# Side-chain requirements of a nanobody against a Weissella minor DUF4176 protein

A helical tryptophan, flanked by phenylalanine and leucine side chains, is the most distinctive residue of the site on the target, a DUF4176 domain-containing protein from Weissella minor. None of the binders described here has been made or assayed, and their structures and binding effects are all predictions.

Target sequence: MELASFNEMKGTIMELEYLPLGSVVKLKGGDAELMIIGRLPIMSNEEQSEALVYDYMACLDPVGVNVEEAYYFNQDDINEVVFEGYASKQEVEFQNKLAQWLVENDGKFQKGRVD

Starting nanobody: QVQLVESGGGLVQPGGSLRLSCAASGSTYRLLNVGWYRQAPGKQRELVAHIALLGSTNYADSVKGRFTISRDNAKNTVYLQMNSLKPEDTAVYYCNEDPSGYDGFILVIRKKYGSWGQGTQVTVSS

Co-folded model of the target and the binder:
Amino acid sequence: MELASFNEMKGTIMELEYLPLGSVVKLKGGDAELMIIGRLPIMSNEEQSEALVYDYMACLDPVGVNVEEAYYFNQDDINEVVFEGYASKQEVEFQNKLAQWLVENDGKFQKGRVD
Amino acid sequence: QVQLVESGGGLVQPGGSLRLSCAASGSTYRLLNVGWYRQAPGKQRELVAHIALLGSTNYADSVKGRFTISRDNAKNTVYLQMNSLKPEDTAVYYCNEDPSGYDGFILVIRKKYGSWGQGTQVTVSS
């Protein structure tokens, strides 16, 4: 991929790093359909000394949000994109901010894992 | 389950200083969005100072300019530096993490239930 071509495509809907909110996916090793309701969630737990980051926070489709039983996973955990959600101009701007934040905070957070 | 432990309280004269510490007990748990609260006898618990994971701070009007909240990520500890202490600052001080929410556009998730610790007593008298 040429550097100029990559830069020219930056900021378009087709260049989004993350799936939009409302996207529905299936994970490797499971059949549940999960609706994406957040991107780049940061959290901590008792097993790790550093804060964790995941690519996605999701809920069970069609049940909806359960704050205590939300699903957290990464792009590599996705087996299938069942539905790709709506991506407005504001979504493009939001994801550009997330991408910039990741560059600025590289190494500060450990990527979480899905078993 | 994660338990936060407050320390650093004590008896001090008016105008004195104390530094309180907030850490997870026996754990490598990384503190996220943290508030310091206080409860004086006969009063409700009130927020005194807050520090977000990403560094922004906020203070109650009654302590602005006298108290400073800070974070040391290497020690996984949040501090409350209290200067120019007054008798009305006498209270038990507690720390606790915020419920899940946004720090700006960054989503911060607290997966553990927030429970209050025993707190640390601060007494300001001559």
């Amino acid at each position: 991929m040429e550097l100029a071509s990559f830069n020219e495509m930056k900021g378009t809907i087709m260049e989004l790093e993350y799936l939009p909110l409302g996207s529905v996916v299936k994970l490797k090793g499971g059949d549940a359909e999960l609706m994406i309701i957040g991107r780049l969630p940061i959290m901590s737990n008792e097993e790790q000394s550093e804060a964790l980051v995941y690519d996605y926070m999701a809920c069970l489709d069609p049940v909806g949000v359960n704050v205590e039983e939300a699903y957290y996973f990464n792009q590599d955990d996705i087996n299938e994109v069942v539905f790709e959600g709506y991506a407005s101009k504001q979504e493009v701007e939001f994801q550009n901010k997330l991408a910039q934040w990741l560059v600025e905070n590289d190494g500060k957070f450990q990527k979480g894992r899905v078993d | 389950q994660v338990q936060l432990v407050e320390s650093g309280g004590g008896l001090v004269q008016p105008g004195g200083s104390l530094r309180l510490s907030c850490a997870a007990s026996g754990s490598t748990y990384r503190l996220l969005n943290v508030g310091w609260y206080r409860q004086a006898p006969g009063k409700q618990r009130e927020l005194v100072a807050h520090i977000a994971l990403l560094g922004s701070t906020n203070y109650a009007d009654s302590v602005k300019g006298r108290f400073t909240i800070s974070r040391d990520n290497a020690k996984n500890t949040v501090y409350l530096q209290m200067n120019s202490l007054k008798p009305e600052d006498t209270a038990v001080y507690y720390c606790n993490e915020d419920p899940s929410g946004y720090d700006g556009f960054i989503l911060v998730i607290r997966k553990k239930y927030g429970s209050w610790g025993q707190g640390t007593q601060v007494t300001v008298s001559s």

Numbering is sequential along each chain, without an antibody scheme. The tryptophan, target Trp101, meets the binder's CDR2 and CDR3, while CDR1 lies against target residues 43 to 50. Each trial modifies the parent sequence, the best design up to that point.

## 1. Ser27Trp + Arg30Gln + Leu32Asp + Phe105Tyr

The binder with Ser27Trp + Arg30Gln + Leu32Asp + Phe105Tyr is predicted to bind far less avidly than the parent sequence. Originally, binder Ser27 grazes target Glu46, Arg30 hydrogen-bonds through its backbone to target Ser44, Leu32 rests on target Met43 and Ser44, and Phe105 lies against the Trp101 helix. The variant cannot be placed reliably, and the four effects cannot be separated.

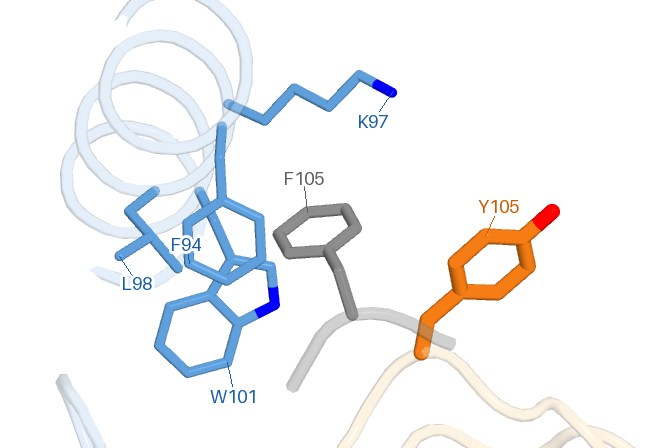
Phe105Tyr overlaid on the earlier pose, with the old side chain gray, the new one orange, and target Phe94, Lys97, Leu98 and Trp101 blue. Throughout, dashed lines are the polar contacts of just the one model drawn; a bond that most other predictions lack is treated as absent in the text.

## 2. Phe105Tyr

With Phe105Tyr alone, the modelled complex seems far more loosely bound. This CDR3 phenylalanine nestles among target Phe94, Lys97, Leu98 and Trp101, whereas the tyrosine variant finds no dependable orientation. The added hydroxyl probably costs too much to bury in such nonpolar surroundings.

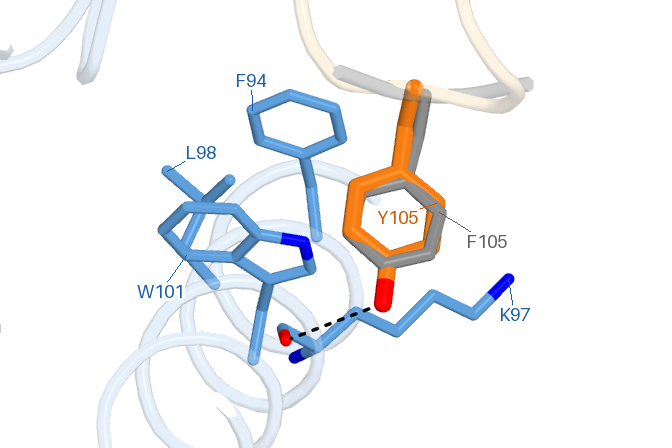
Phe105Tyr among target Phe94, Lys97, Leu98 and Trp101.

## 3. Ser100Leu

Swapped into the parent sequence, Ser100Leu boosts predicted binding and is carried forward. The CDR3 serine has no stable partner, but leucine reaches target Val67, plausibly burying more hydrophobic surface. Binder residues 109 to 111 also gain hydrogen bonds to target Ser44, while CDR1 gives up contacts with target Ser44 and Ser49.

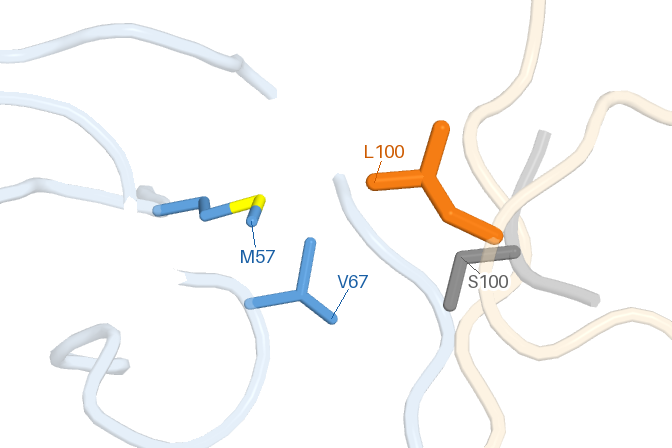
Ser100Leu with target Met57 and Val67.

## 4. Leu32Pro

The binder with Leu32Pro is expected to bind much less avidly than the parent sequence. The CDR1 leucine leans on target Ser44; with proline, no convincing complex emerges. Proline restricts the backbone and lacks an amide hydrogen, so it may distort the loop.

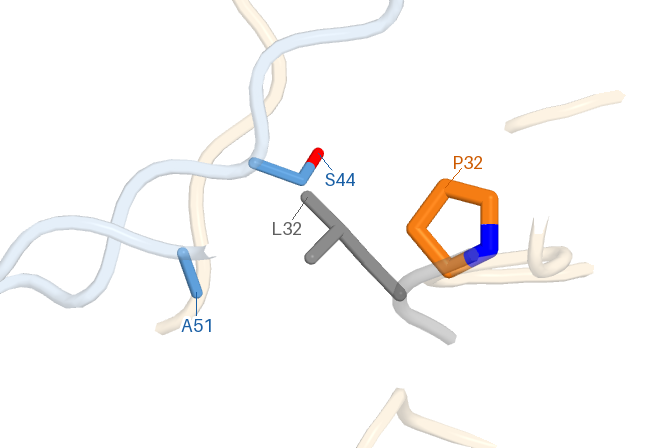
Leu32Pro with target Ser44 and Ala51.

## 5. Ile106Thr

With Ile106Thr, the computed complex seems far more loosely bound. In CDR3, isoleucine bridges target Leu40, Ile42 and Trp101, but the threonine variant's position is uncertain. Threonine keeps the branched shape, yet is probably too small and polar for this patch.

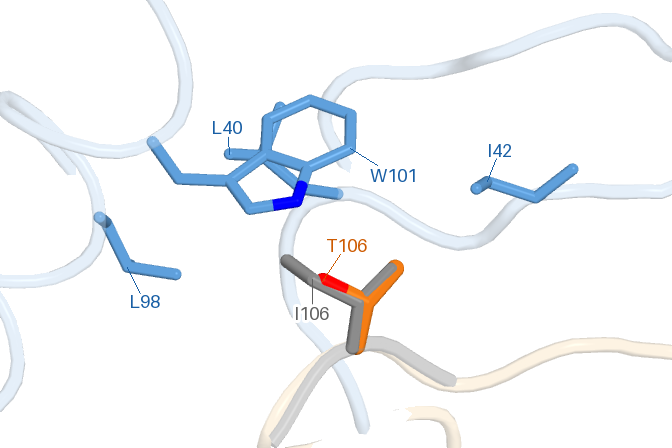
Ile106Thr with target Leu40, Ile42, Leu98 and Trp101.

## 6. Leu53Ile

Introduced into the parent sequence, Leu53Ile improves predicted binding and is retained. Both isomers at this CDR2 position touch target Ile42 and Phe109, so the contacts do not explain the gain.

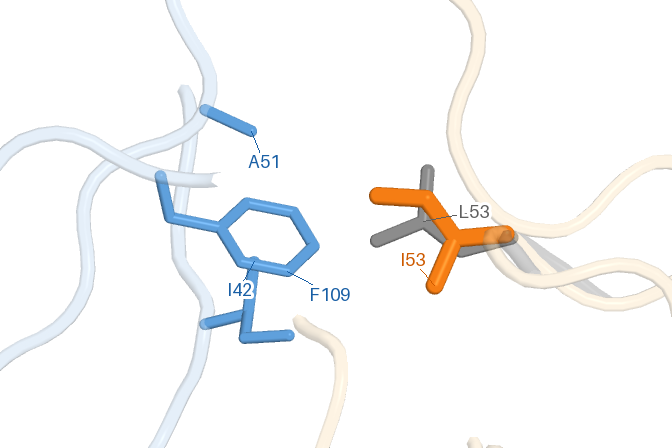
Leu53Ile with target Ile42, Ala51 and Phe109.

## 7. Thr28Lys + Tyr113Pro

The binder with Thr28Lys + Tyr113Pro is predicted to bind more avidly, and becomes the parent sequence. In CDR1, lysine settles against target Ser49, which threonine only skims, and binder Tyr29 gains contact with target Glu46. In CDR3, proline brushes target Glu68, whereas tyrosine has no lasting partner. Lysine's reach or proline's rigidity could be responsible.

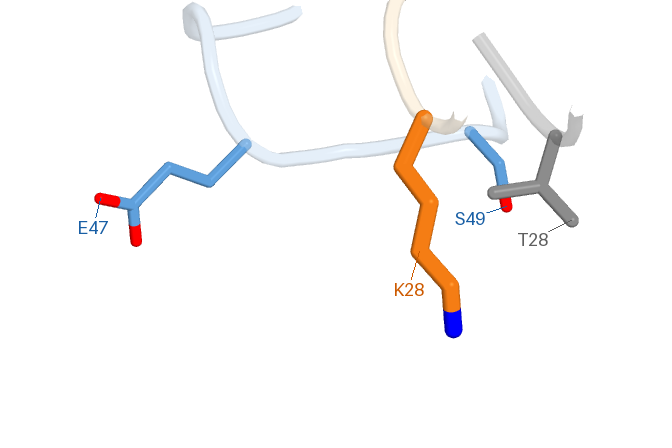
Thr28Lys with target Glu47 and Ser49.

## 8. Tyr29Lys + Leu54Arg + Leu107Gly + Ile109Phe

With Tyr29Lys + Leu54Arg + Leu107Gly + Ile109Phe, the modelled complex seems much more loosely bound. Beforehand, binder Tyr29 meets target Glu46, and Leu54 covers target Trp101 and Phe109. Binder Leu107 and Ile109 pair with the target backbone at Ile42, their side chains covering target Pro41, Met43 and Tyr72. The variant has no reliable placement; charge beside aromatic rings, a flexible glycine or a crowding phenylalanine could each contribute.

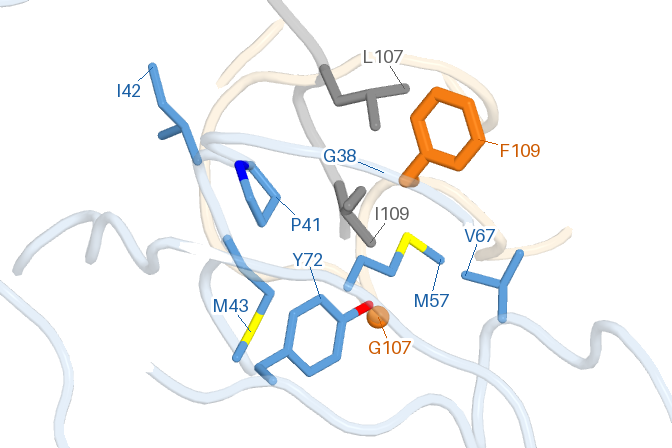
Ile109Phe + Leu107Gly overlaid on the earlier pose, with target Pro41, Ile42, Met43 and Tyr72.

## 9. Ile106Phe

Placed in the parent sequence, Ile106Phe severely impairs predicted binding. The ring still meets target Trp101 but trades target Leu40 and Ile42 for Leu98, and binder Arg110 and Lys111 lose hydrogen bonds to the target backbone. Together with the threonine result, this suggests that the position needs a particular shape as well as hydrophobicity.

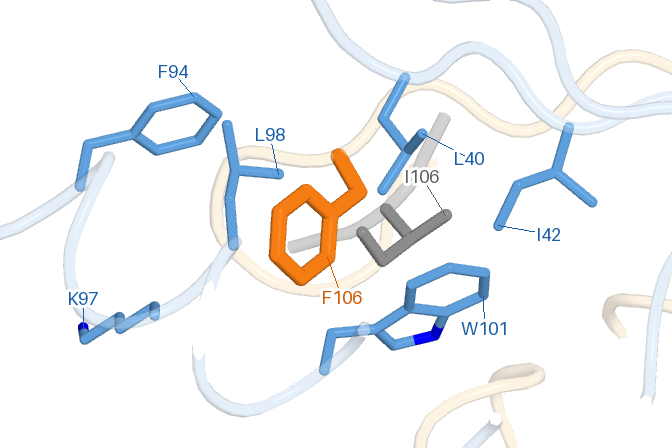
Ile106Phe with target Leu40, Ile42, Leu98 and Trp101.

## 10. Lys28Thr + Tyr29Phe + Leu54Gly + Asp98Ile

The binder with Lys28Thr + Tyr29Phe + Leu54Gly + Asp98Ile is expected to bind far less avidly than the parent sequence. Binder positions 28 and 29 retain only glancing contacts, and position 98 has no steady partner either way. Glycine abandons target Trp101 and Phe109, and CDR3 loses its packing against target Leu40 and Pro41. Reduced hydrophobic burial is a plausible cause, although no replacement is isolated here.

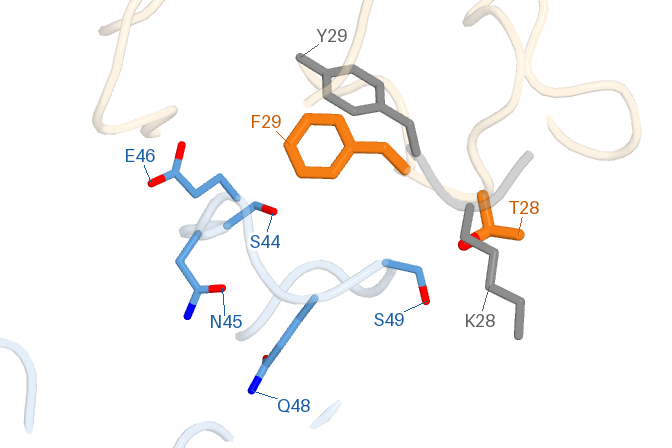
Lys28Thr + Tyr29Phe near target Glu46, Gln48 and Ser49, with the old binder overlaid on the new pose.

## 11. Tyr29Phe

With Tyr29Phe alone, the computed complex seems far more loosely bound. Tyrosine lies against target Glu46, and removing its hydroxyl leaves the binding geometry unresolved. A large, wholly nonpolar ring may suit this polar target loop poorly.

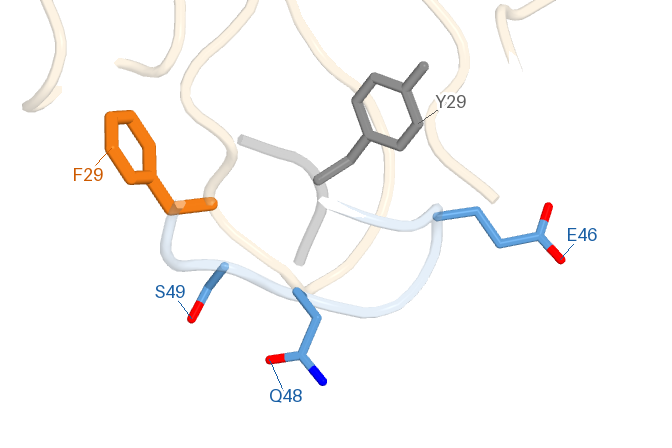
Tyr29Phe overlaid on the earlier pose, with target Glu46, Gln48 and Ser49.

## 12. Leu100Asp

Swapped into the parent sequence, Leu100Asp greatly weakens predicted binding. Leucine now only grazes target Val67, yet the aspartate variant yields no trustworthy arrangement. Placing a charge beside a nonpolar surface probably matters more than losing so light a contact.

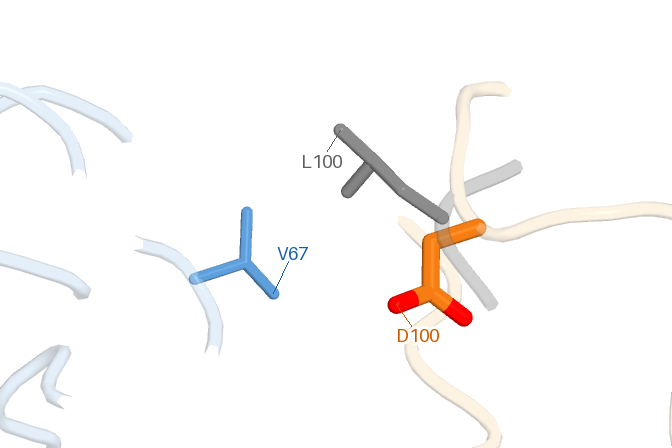
Leu100Asp with target Val67.

## 13. Arg110Tyr

The binder with Arg110Tyr is predicted to bind much less avidly than the parent sequence. The CDR3 arginine hydrogen-bonds to the backbone of target Asn45, whereas tyrosine merely brushes target Ser44 and Val67. Binder Ile106 also leaves target Leu40. CDR1 gains contacts with target residues 43 to 45, but these apparently cannot offset the CDR3 losses.

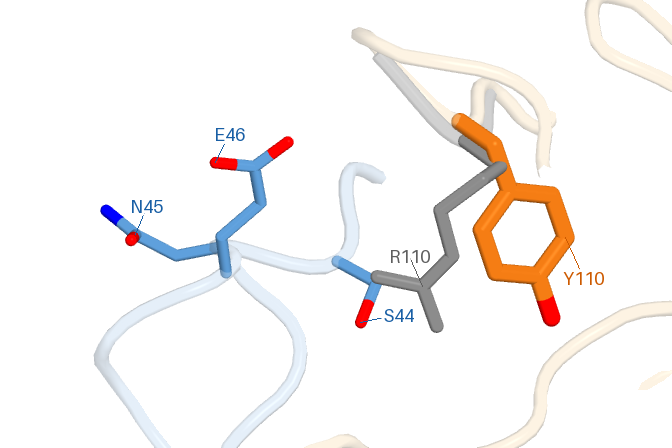
Arg110Tyr with target Ser44, Asn45 and Glu46.

## 14. Lys111Arg

With Lys111Arg, the modelled complex seems about as tightly bound, and the parent sequence keeps lysine. Both CDR3 residues rest on target Met43 and Tyr72 and pair with the backbone of target Ser44. Arginine exchanges contact with target Glu68 for a hydrogen bond to the backbone of target Ala70, apparently an even trade.

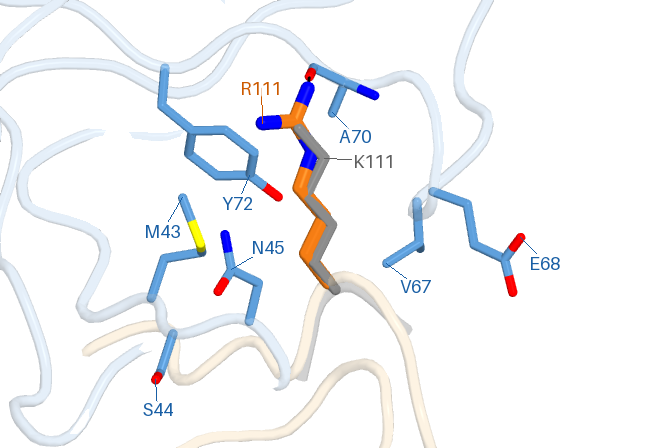
Lys111Arg with target Met43, Ser44, Glu68, Ala70 and Tyr72.

## 15. Lys28Thr + Tyr29Val + Pro99Met + Lys111Pro

Introduced together, Lys28Thr + Tyr29Val + Pro99Met + Lys111Pro boost predicted binding and enter the parent sequence. In CDR3, Met99 presses on target Val67, which proline only skims. Binder Pro111 keeps target Met43 but gives up target Glu68, Tyr72 and the backbone bond to Ser44, while binder Arg110 loses its bond to target Asn45.

Binder Thr28 and Val29 touch the target loop only lightly, so tyrosine is dispensable at position 29 in this setting. Elsewhere, the backbones of binder Gln1 and Arg30 gain hydrogen bonds to target Glu46 and Ser49, respectively, and binder Leu107 reaches target Gly38. The new contacts may outweigh the losses, but no single replacement can be credited.

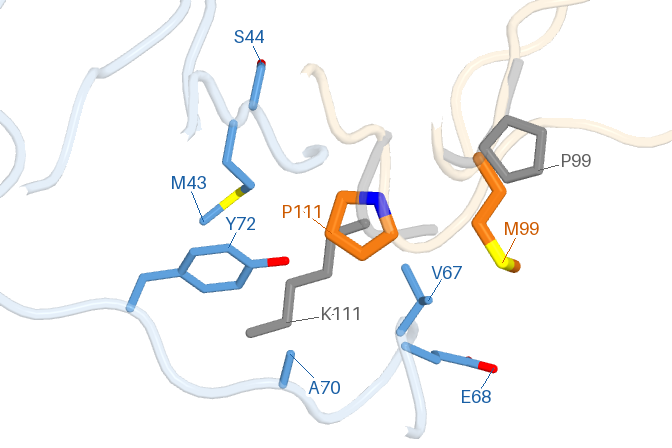
Lys111Pro + Pro99Met with target Met43, Ser44, Val67, Glu68 and Tyr72.

## 16. Met99Tyr + Ile109Val

The binder with Met99Tyr + Ile109Val is expected to bind less avidly than the parent sequence. Tyrosine keeps target Val67 and adds Glu68, and binder Arg110 gains packing against target Ser44. Valine preserves the backbone pairing and contact with target Met43, but no longer reaches target Pro41 or Met57. The resulting gap may explain the decline, although tyrosine could also contribute.

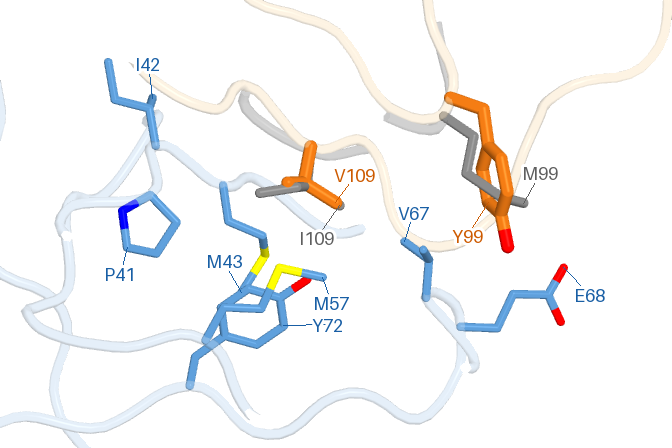
Ile109Val + Met99Tyr with target Pro41, Met43, Met57, Val67 and Glu68.

## What the predictions favor

The best design comes from trial 15 and is predicted to bind far better than the starting nanobody. It carries Tyr29Val + Leu53Ile + Pro99Met + Ser100Leu + Lys111Pro + Tyr113Pro.

Final sequence: QVQLVESGGGLVQPGGSLRLSCAASGSTVRLLNVGWYRQAPGKQRELVAHIAILGSTNYADSVKGRFTISRDNAKNTVYLQMNSLKPEDTAVYYCNEDMLGYDGFILVIRPKPGSWGQGTQVTVSS

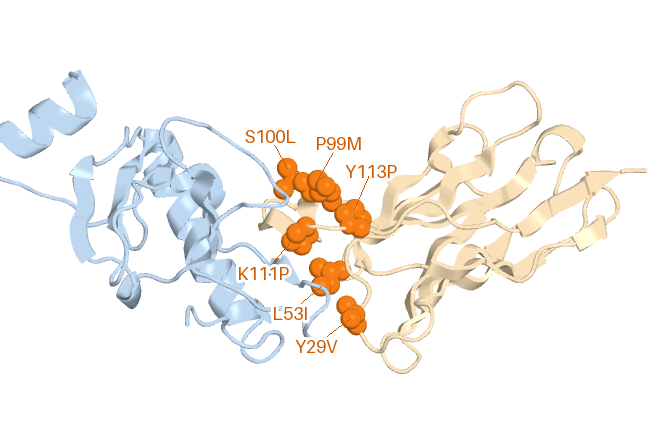
The final complex, with the target pale blue, the binder pale orange and side chains that differ from the start as orange spheres.

The predictions favor an interface carried by a largely hydrophobic CDR3. Binder position 105 suits phenylalanine against the Trp101 helix, and 106 suits isoleucine between that helix and target Leu40 and Ile42. Binder Leu107 and Ile109 combine backbone pairing with aliphatic packing, Met99 and Leu100 cover target Val67, and Arg110 supplies hydrogen bonds to target Ser44. In CDR2, aliphatic Ile53 and Leu54 cover target Ile42, Trp101 and Phe109. Binder position 111 is more tolerant.

The same predictions argue against a hydroxyl at binder position 105, threonine or phenylalanine at 106, negative charge at 100, tyrosine at 110, proline at 32 and phenylalanine at 29.